The target is flavodoxin from Paracholeplasma.

Target sequence: MKEKVICYSKTGNTLSVARRLSESLGISCEEVKAYVDEKKQTLVSMIEIPSLDGVSRVYFGSPVHGFQMPVATKGYLNTFESFDGIEFVLFVTHFFPFSWLGGNQTLNQIRKLITQKGGIVLEQTSINWKSRKKEETIYNLIKRHTRK

Starting minibinder: DEEEDEEDREYREMMELFMRFREVVRPVFEEEFGEEGDDSEEEREKRFEKFFRRVMLLIVKRSEDHPPPSDYEHMKEVAKLDPKDVVKILEEN

All structures and binding changes here are computed predictions, and none has been measured.

## Trial 1: Y11E and S63H

The binder's Y11, on helix 1, rests against target F95, P97 and K130, while S63, on helix 2, hydrogen-bonds to target Q68. With Y11E and S63H, the design is expected to be a much weaker binder, and no reliable bound pose emerges. Replacing a ring with a charge beside nonpolar residues is a plausible cause, though neither swap is isolated. The starting design remains the template.

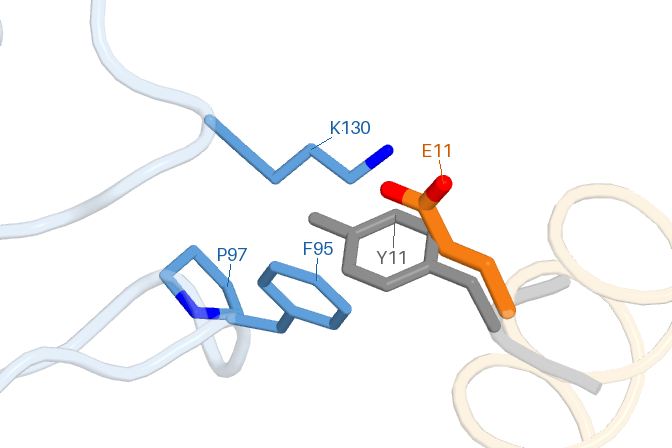
Y11E laid onto the earlier pose, with the old side chain gray, the new one orange, and target F95, P97 and K130 blue. The close-ups each come from a single predicted structure, whose polar contacts are dashed; some don't hold up in repeat predictions, and the text doesn't count them.

## Trial 2: S70Y

S70Y puts a ring on a binder loop position that only grazes target H65 and G66. The modelled interface deteriorates sharply, so the swap is dropped. The binder's placement becomes uncertain, perhaps because tyrosine has no room beside this target loop.

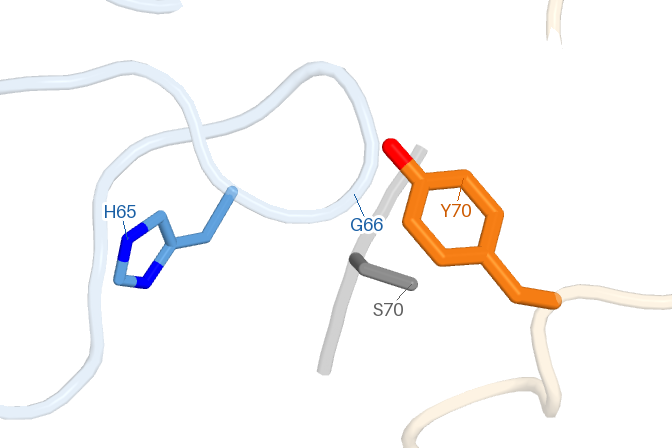
S70Y overlaid on the earlier pose, near target H65 and G66.

## Trial 3: M15H

On helix 1, M15H replaces a methionine lying against target F96 and P97. The swap is expected to hurt and is not kept. Histidine retains P97 but loses F96; elsewhere, binder E7 gains a salt bridge to target K130 and binder V60 leaves target Q105. A flexible, greasy side chain probably fits this nonpolar patch better than a polar ring.

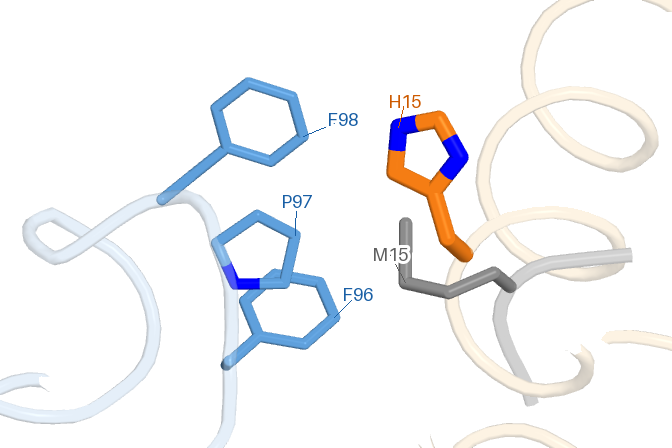
M15H with target F96, P97 and F98.

## Trial 4: R53K

R53K changes a helix 2 residue that leans on target W100. Predicted binding is about the same, and the template keeps arginine. Lysine still meets W100, presumably because it offers a similar hydrocarbon stem. Binder F52 also picks up W100, while V60 loses target Q105.

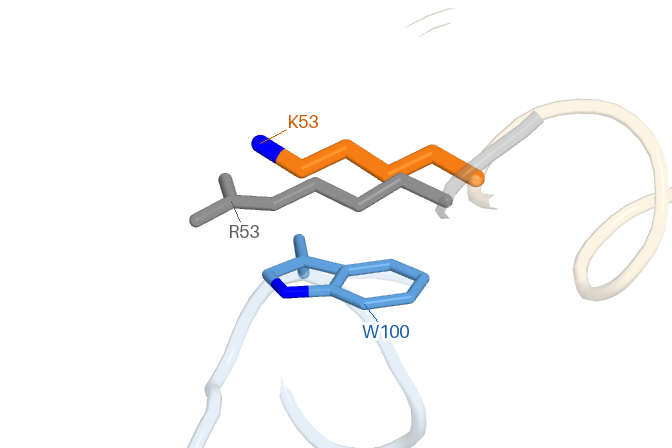
R53K beside target W100.

## Trial 5: P68F

The binder's loop residue P68 lightly brushes target Q41, H65 and G66. P68F is computed to be favorable and enters the template. The phenylalanine makes only glancing contacts itself, now including target Q68, but binder P67 shifts from target Q68 to Q41, and L57 replaces V60 against target Q105. The gain may come from the loop resettling once the proline is gone.

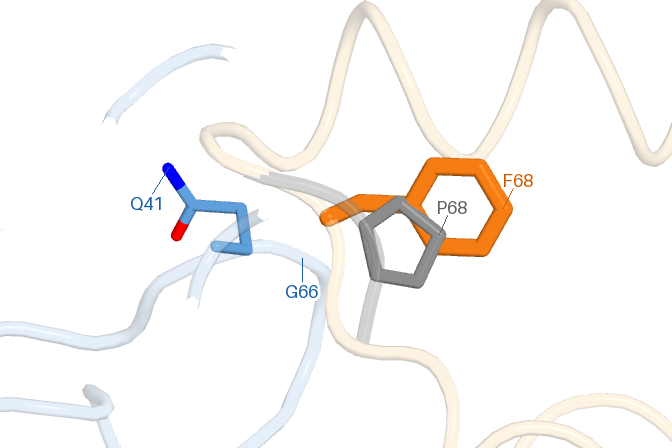
P68F with target Q41 and G66.

## Trial 6: D8G, F18I and D71E

On helix 1, D8 forms a salt bridge with target K130, and F18 contacts target F96, F98 and W100. On helix 3, D71 hydrogen-bonds to the backbone of target G66 and F67 and sits against F67. Together, D8G, F18I and D71E are expected to hurt badly, leaving the template unchanged.

G8 loses the salt bridge and I18 reaches only F96, which binder M15 no longer touches. E71 preserves the hydrogen bonds. Reduced coverage of the target's aromatic cluster is a likely cost, although glycine could also loosen the helix.

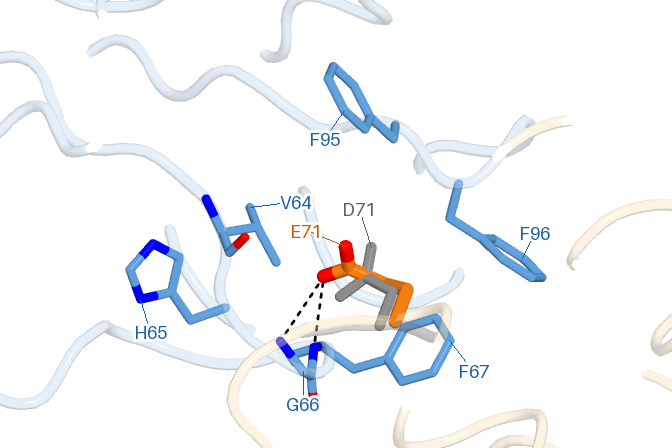
D71E among target V64, H65, G66, F67, F95 and F96.

## Trial 7: Y11R, L57P and P69L

Y11R replaces the ring against target F95, P97 and K130, L57P alters the helix 2 contact with target Q105, and P69L alters a loop contact with target Q41. The combination is computed to be highly unfavorable and is discarded. No dependable complex is predicted. Proline may disrupt helix 2, and losing the tyrosine could add to the damage.

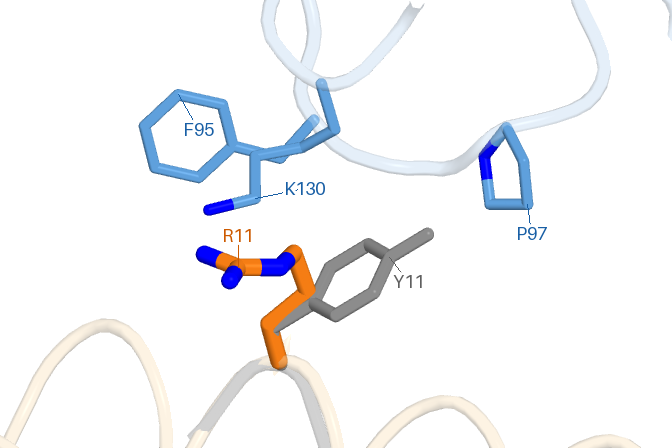
Y11R superposed on the earlier pose, with target F95, P97 and K130.

## Trial 8: R53Q and L57F

R53Q and L57F both fall on helix 2, where the old residues touch target W100 and Q105, respectively. The modelled interface is about as good as before, and neither is adopted. Q53 still lies against W100, whereas F57 only skims Q105. The W100 contact apparently does not require a positive charge.

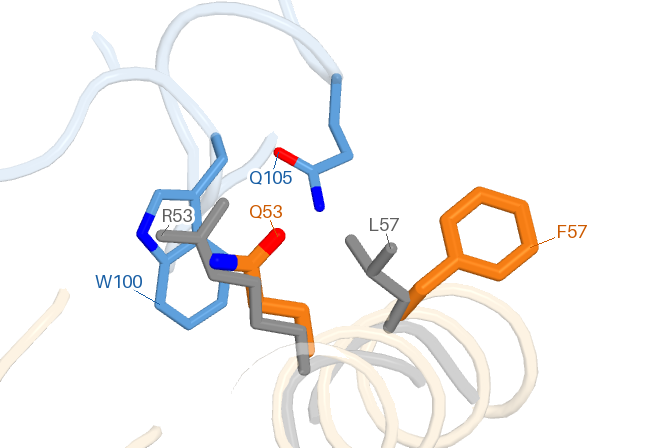
L57F and R53Q with target W100 and Q105.

## Trial 9: D8V, Y11L and D71Y

D8V removes the salt-bridge partner of target K130, Y11L replaces the ring on target F95, P97 and K130, and D71Y replaces the acid bonded to target G66 and F67. A far weaker binder is expected, so the template stands. The variant finds no convincing pose. Tyrosine probably cannot reproduce the compact carboxylate's backbone hydrogen bonds, but any of the swaps could contribute.

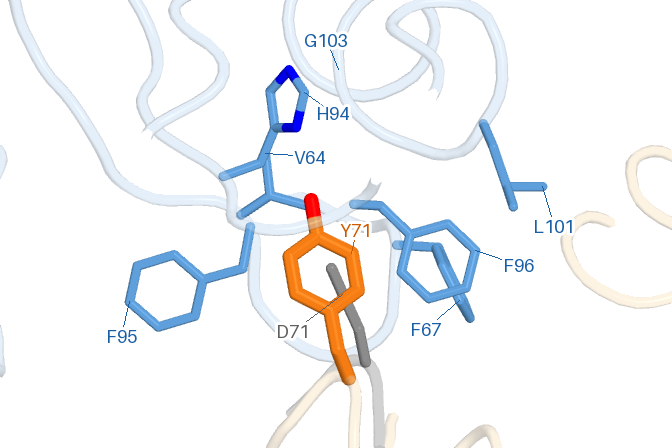
D71Y with target V64, F67, H94, F95, F96, L101 and G103.

## Trial 10: E64Y, F68Y and D71R

In the binder's loop, E64 grazes target Q68 and Q109, and F68 grazes target Q41, H65, G66 and Q68. E64Y and F68Y come with D71R, at the position gripping the target's G66 and F67 backbone. The modelled interface deteriorates severely, and all are dropped. There is no trustworthy pose to inspect, but arginine's side chain donates hydrogen bonds where aspartate's accepts them, a likely mismatch.

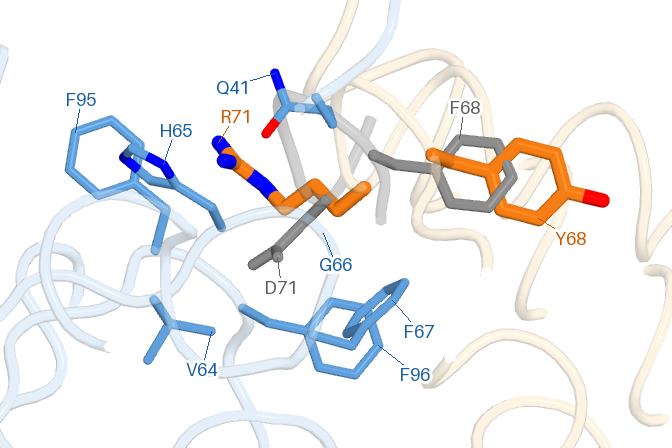
D71R and F68Y with target Q41, V64, H65, G66, F67, F95 and F96.

## Trial 11: E7F and S63H

Binder E7, on helix 1, lies against target F95, and S63 makes a backbone hydrogen bond with target Q68. E7F with S63H is expected to help, and both join the template.

F7 keeps the F95 contact, while H63 only brushes Q68. Binder L57 gains target W100, and the salt bridge from D8 to target K130 disappears. Pairing two aromatic rings is an appealing explanation, though E7F is not tested alone. S63H is tolerated here, which points suspicion in trial 1 toward Y11E.

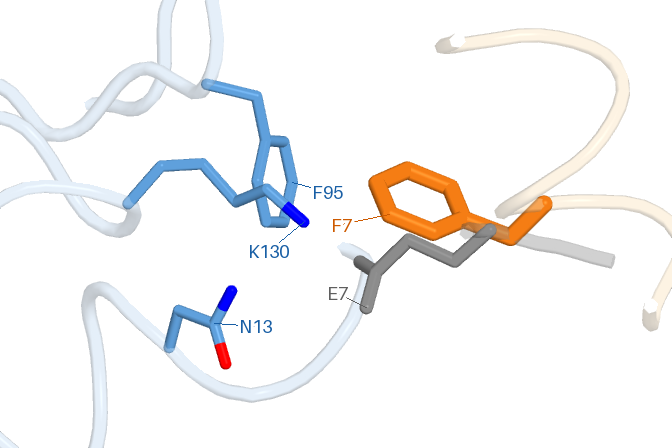
E7F with target N13, F95 and K130.

## Trial 12: R53S, P69Y and S70Q

R53S shortens the side chain on target W100, while P69Y and S70Q enlarge loop residues that touch target Q41 and skim target G66, respectively. This set is computed to be strongly unfavorable and is left behind. The binder cannot be placed with confidence. Crowding at position 70 would agree with trial 2, but the other swaps may matter as much.

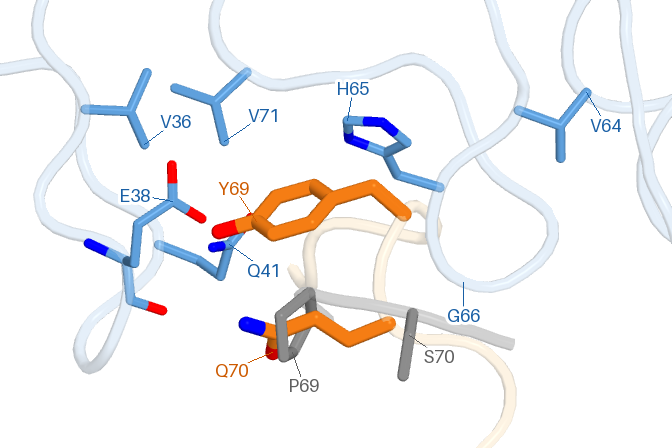
P69Y and S70Q laid onto the earlier pose, with target V36, E38, Q41, V64, H65, G66 and V71.

## Trial 13: R53V

R53V puts a short, branched residue in place of the arginine on target W100. It is expected to hurt greatly, so the template keeps R53. Valine still touches W100, but binder F52 loses that contact, and D8 regains its salt bridge to target K130. These small shifts do not readily explain so large a drop.

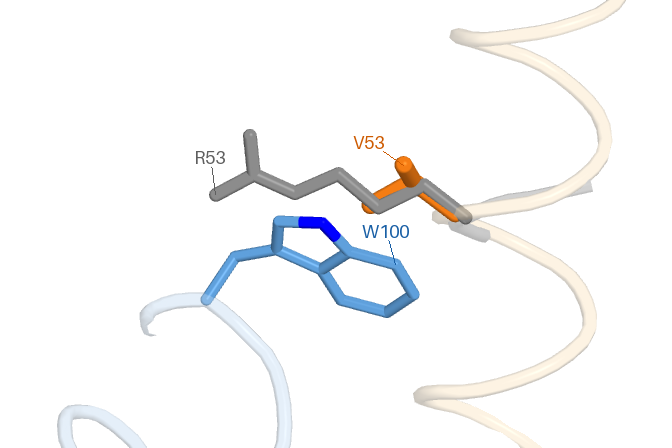
R53V beside target W100.

## Trial 14: M19E, R53V and K88E

R53V returns at the contact with target W100, now alongside M19E on helix 1 and K88E on helix 4, where neither old residue steadily touches the target. This design is expected to be a stronger binder and becomes the template.

V53 meets W100, neither glutamate makes a steady contact, and binder F52 and V60 lose target W100 and F67, respectively. Given trial 13, one or both glutamates make the difference. The contacts do not show how; an effect on overall charge or on the binder's fold is possible.

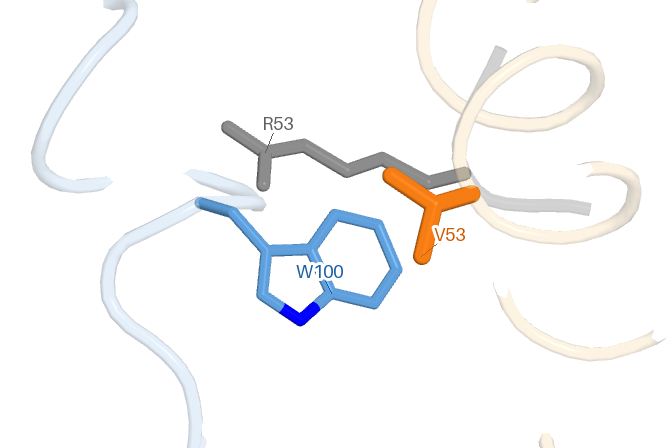
R53V with target W100.

## Trial 15: V60T, E64H and D71W

V60T changes a helix 2 residue now in faint contact with target F67, L101 and Q105, and E64H changes one skimming target Q68 and Q109. D71W replaces the acid bonded to target G66 and F67. The modelled interface deteriorates drastically, and the template is retained. No clear pose survives, plausibly because a bulky indole cannot stand in for the carboxylate.

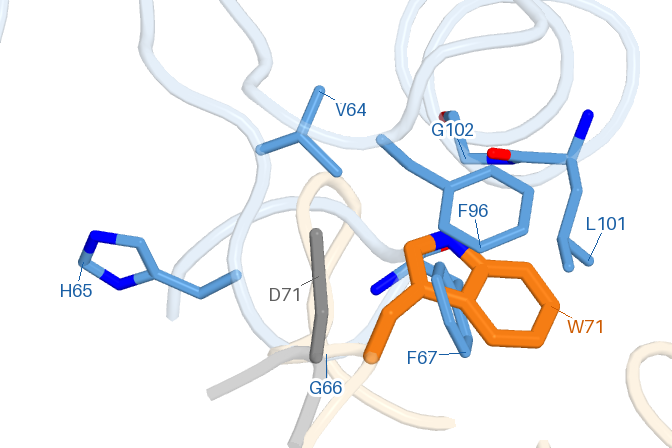
D71W overlaid on the earlier pose, with target V64, H65, G66, F67, F96, L101 and G102.

## Trial 16: L57I and S70D

Binder L57 now only grazes target W100 and Q105, as S70 does target G66. L57I with S70D is computed to be very unfavorable and is not carried forward. The binding geometry becomes unreliable. Position 70 may need a small, neutral residue, although isoleucine's branching could also disturb helix 2.

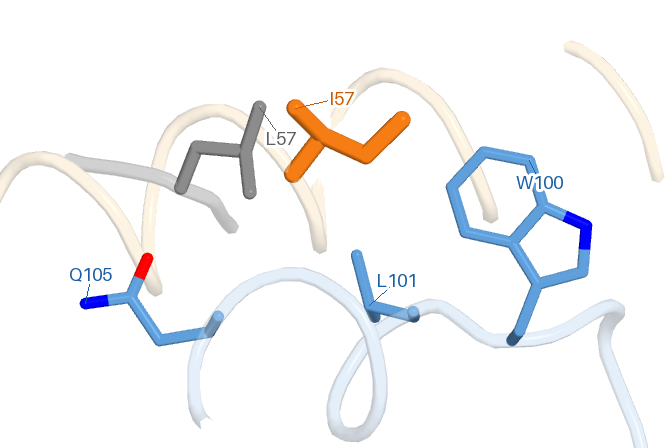
L57I with target W100, L101 and Q105.

## Trial 17: F7E, V53E and H63S

F7E and H63S restore the starting residues where the binder presses on target F95 and brushes target Q68, and V53E puts an acid against target W100. The result is expected to be a weaker binder, so the template holds.

All three positions keep those contacts, while binder V60 regains target F67 and binder H66 loses a backbone hydrogen bond with target Q68. Glutamates probably suit these aromatic surfaces less well, in line with trial 11, but the effects cannot be separated.

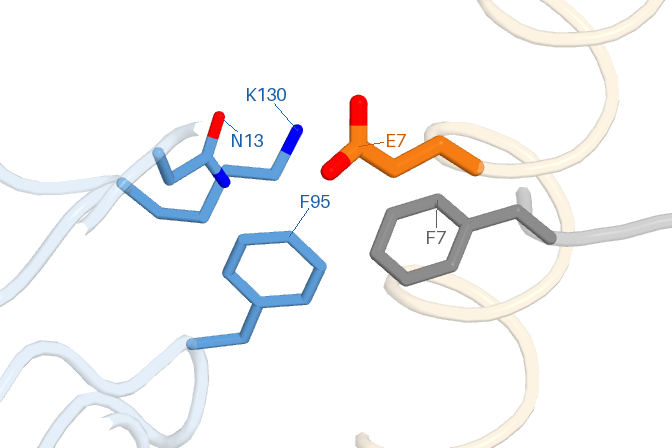
F7E with target N13, F95 and K130.

## The resulting design

The best design is the one from trial 14, carrying E7F, M19E, R53V, S63H, P68F and K88E. It is expected to be a much stronger binder than the start, and its interface is predicted with confidence.

Final sequence: DEEEDEFDREYREMMELFERFREVVRPVFEEEFGEEGDDSEEEREKRFEKFFVRVMLLIVKRHEDHPFPSDYEHMKEVAKLDPKDVVEILEEN

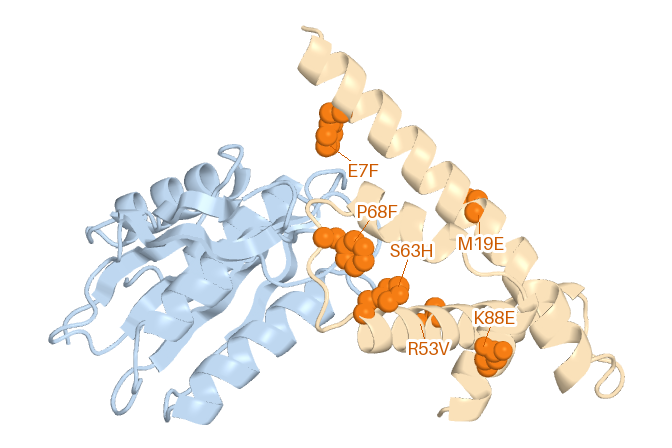
The whole final complex, with the target pale blue, the binder pale orange and side chains that differ from the start as orange spheres.

## What this target wants

The predictions favor aromatic and greasy side chains over the target loop from F95 to L101. Binder F7 and Y11 cover target F95, M14 and M15 meet F96, F18 spans F96, F98 and W100, and M56 touches W100 and L101. Binder position 53 reaches W100 with several kinds of side chain, but valine is favored only in the company of M19E and K88E.

At the target's G66 and F67, the predictions favor backbone hydrogen bonds from binder D71 and H74, with M75 against the F67 ring. Glutamate at 71 also makes those bonds, though only seen in a much poorer design. In the preceding binder loop, phenylalanine is preferred to proline at 68, with P67 and P69 on target Q41 and a small serine at 70.

The modelling argues against histidine at binder position 15 and bulk at 70. It also cautions against removing the rings at 11 and 18, putting proline in helix 2, or placing an aromatic or positive residue at 71, although that evidence comes entirely from combined swaps.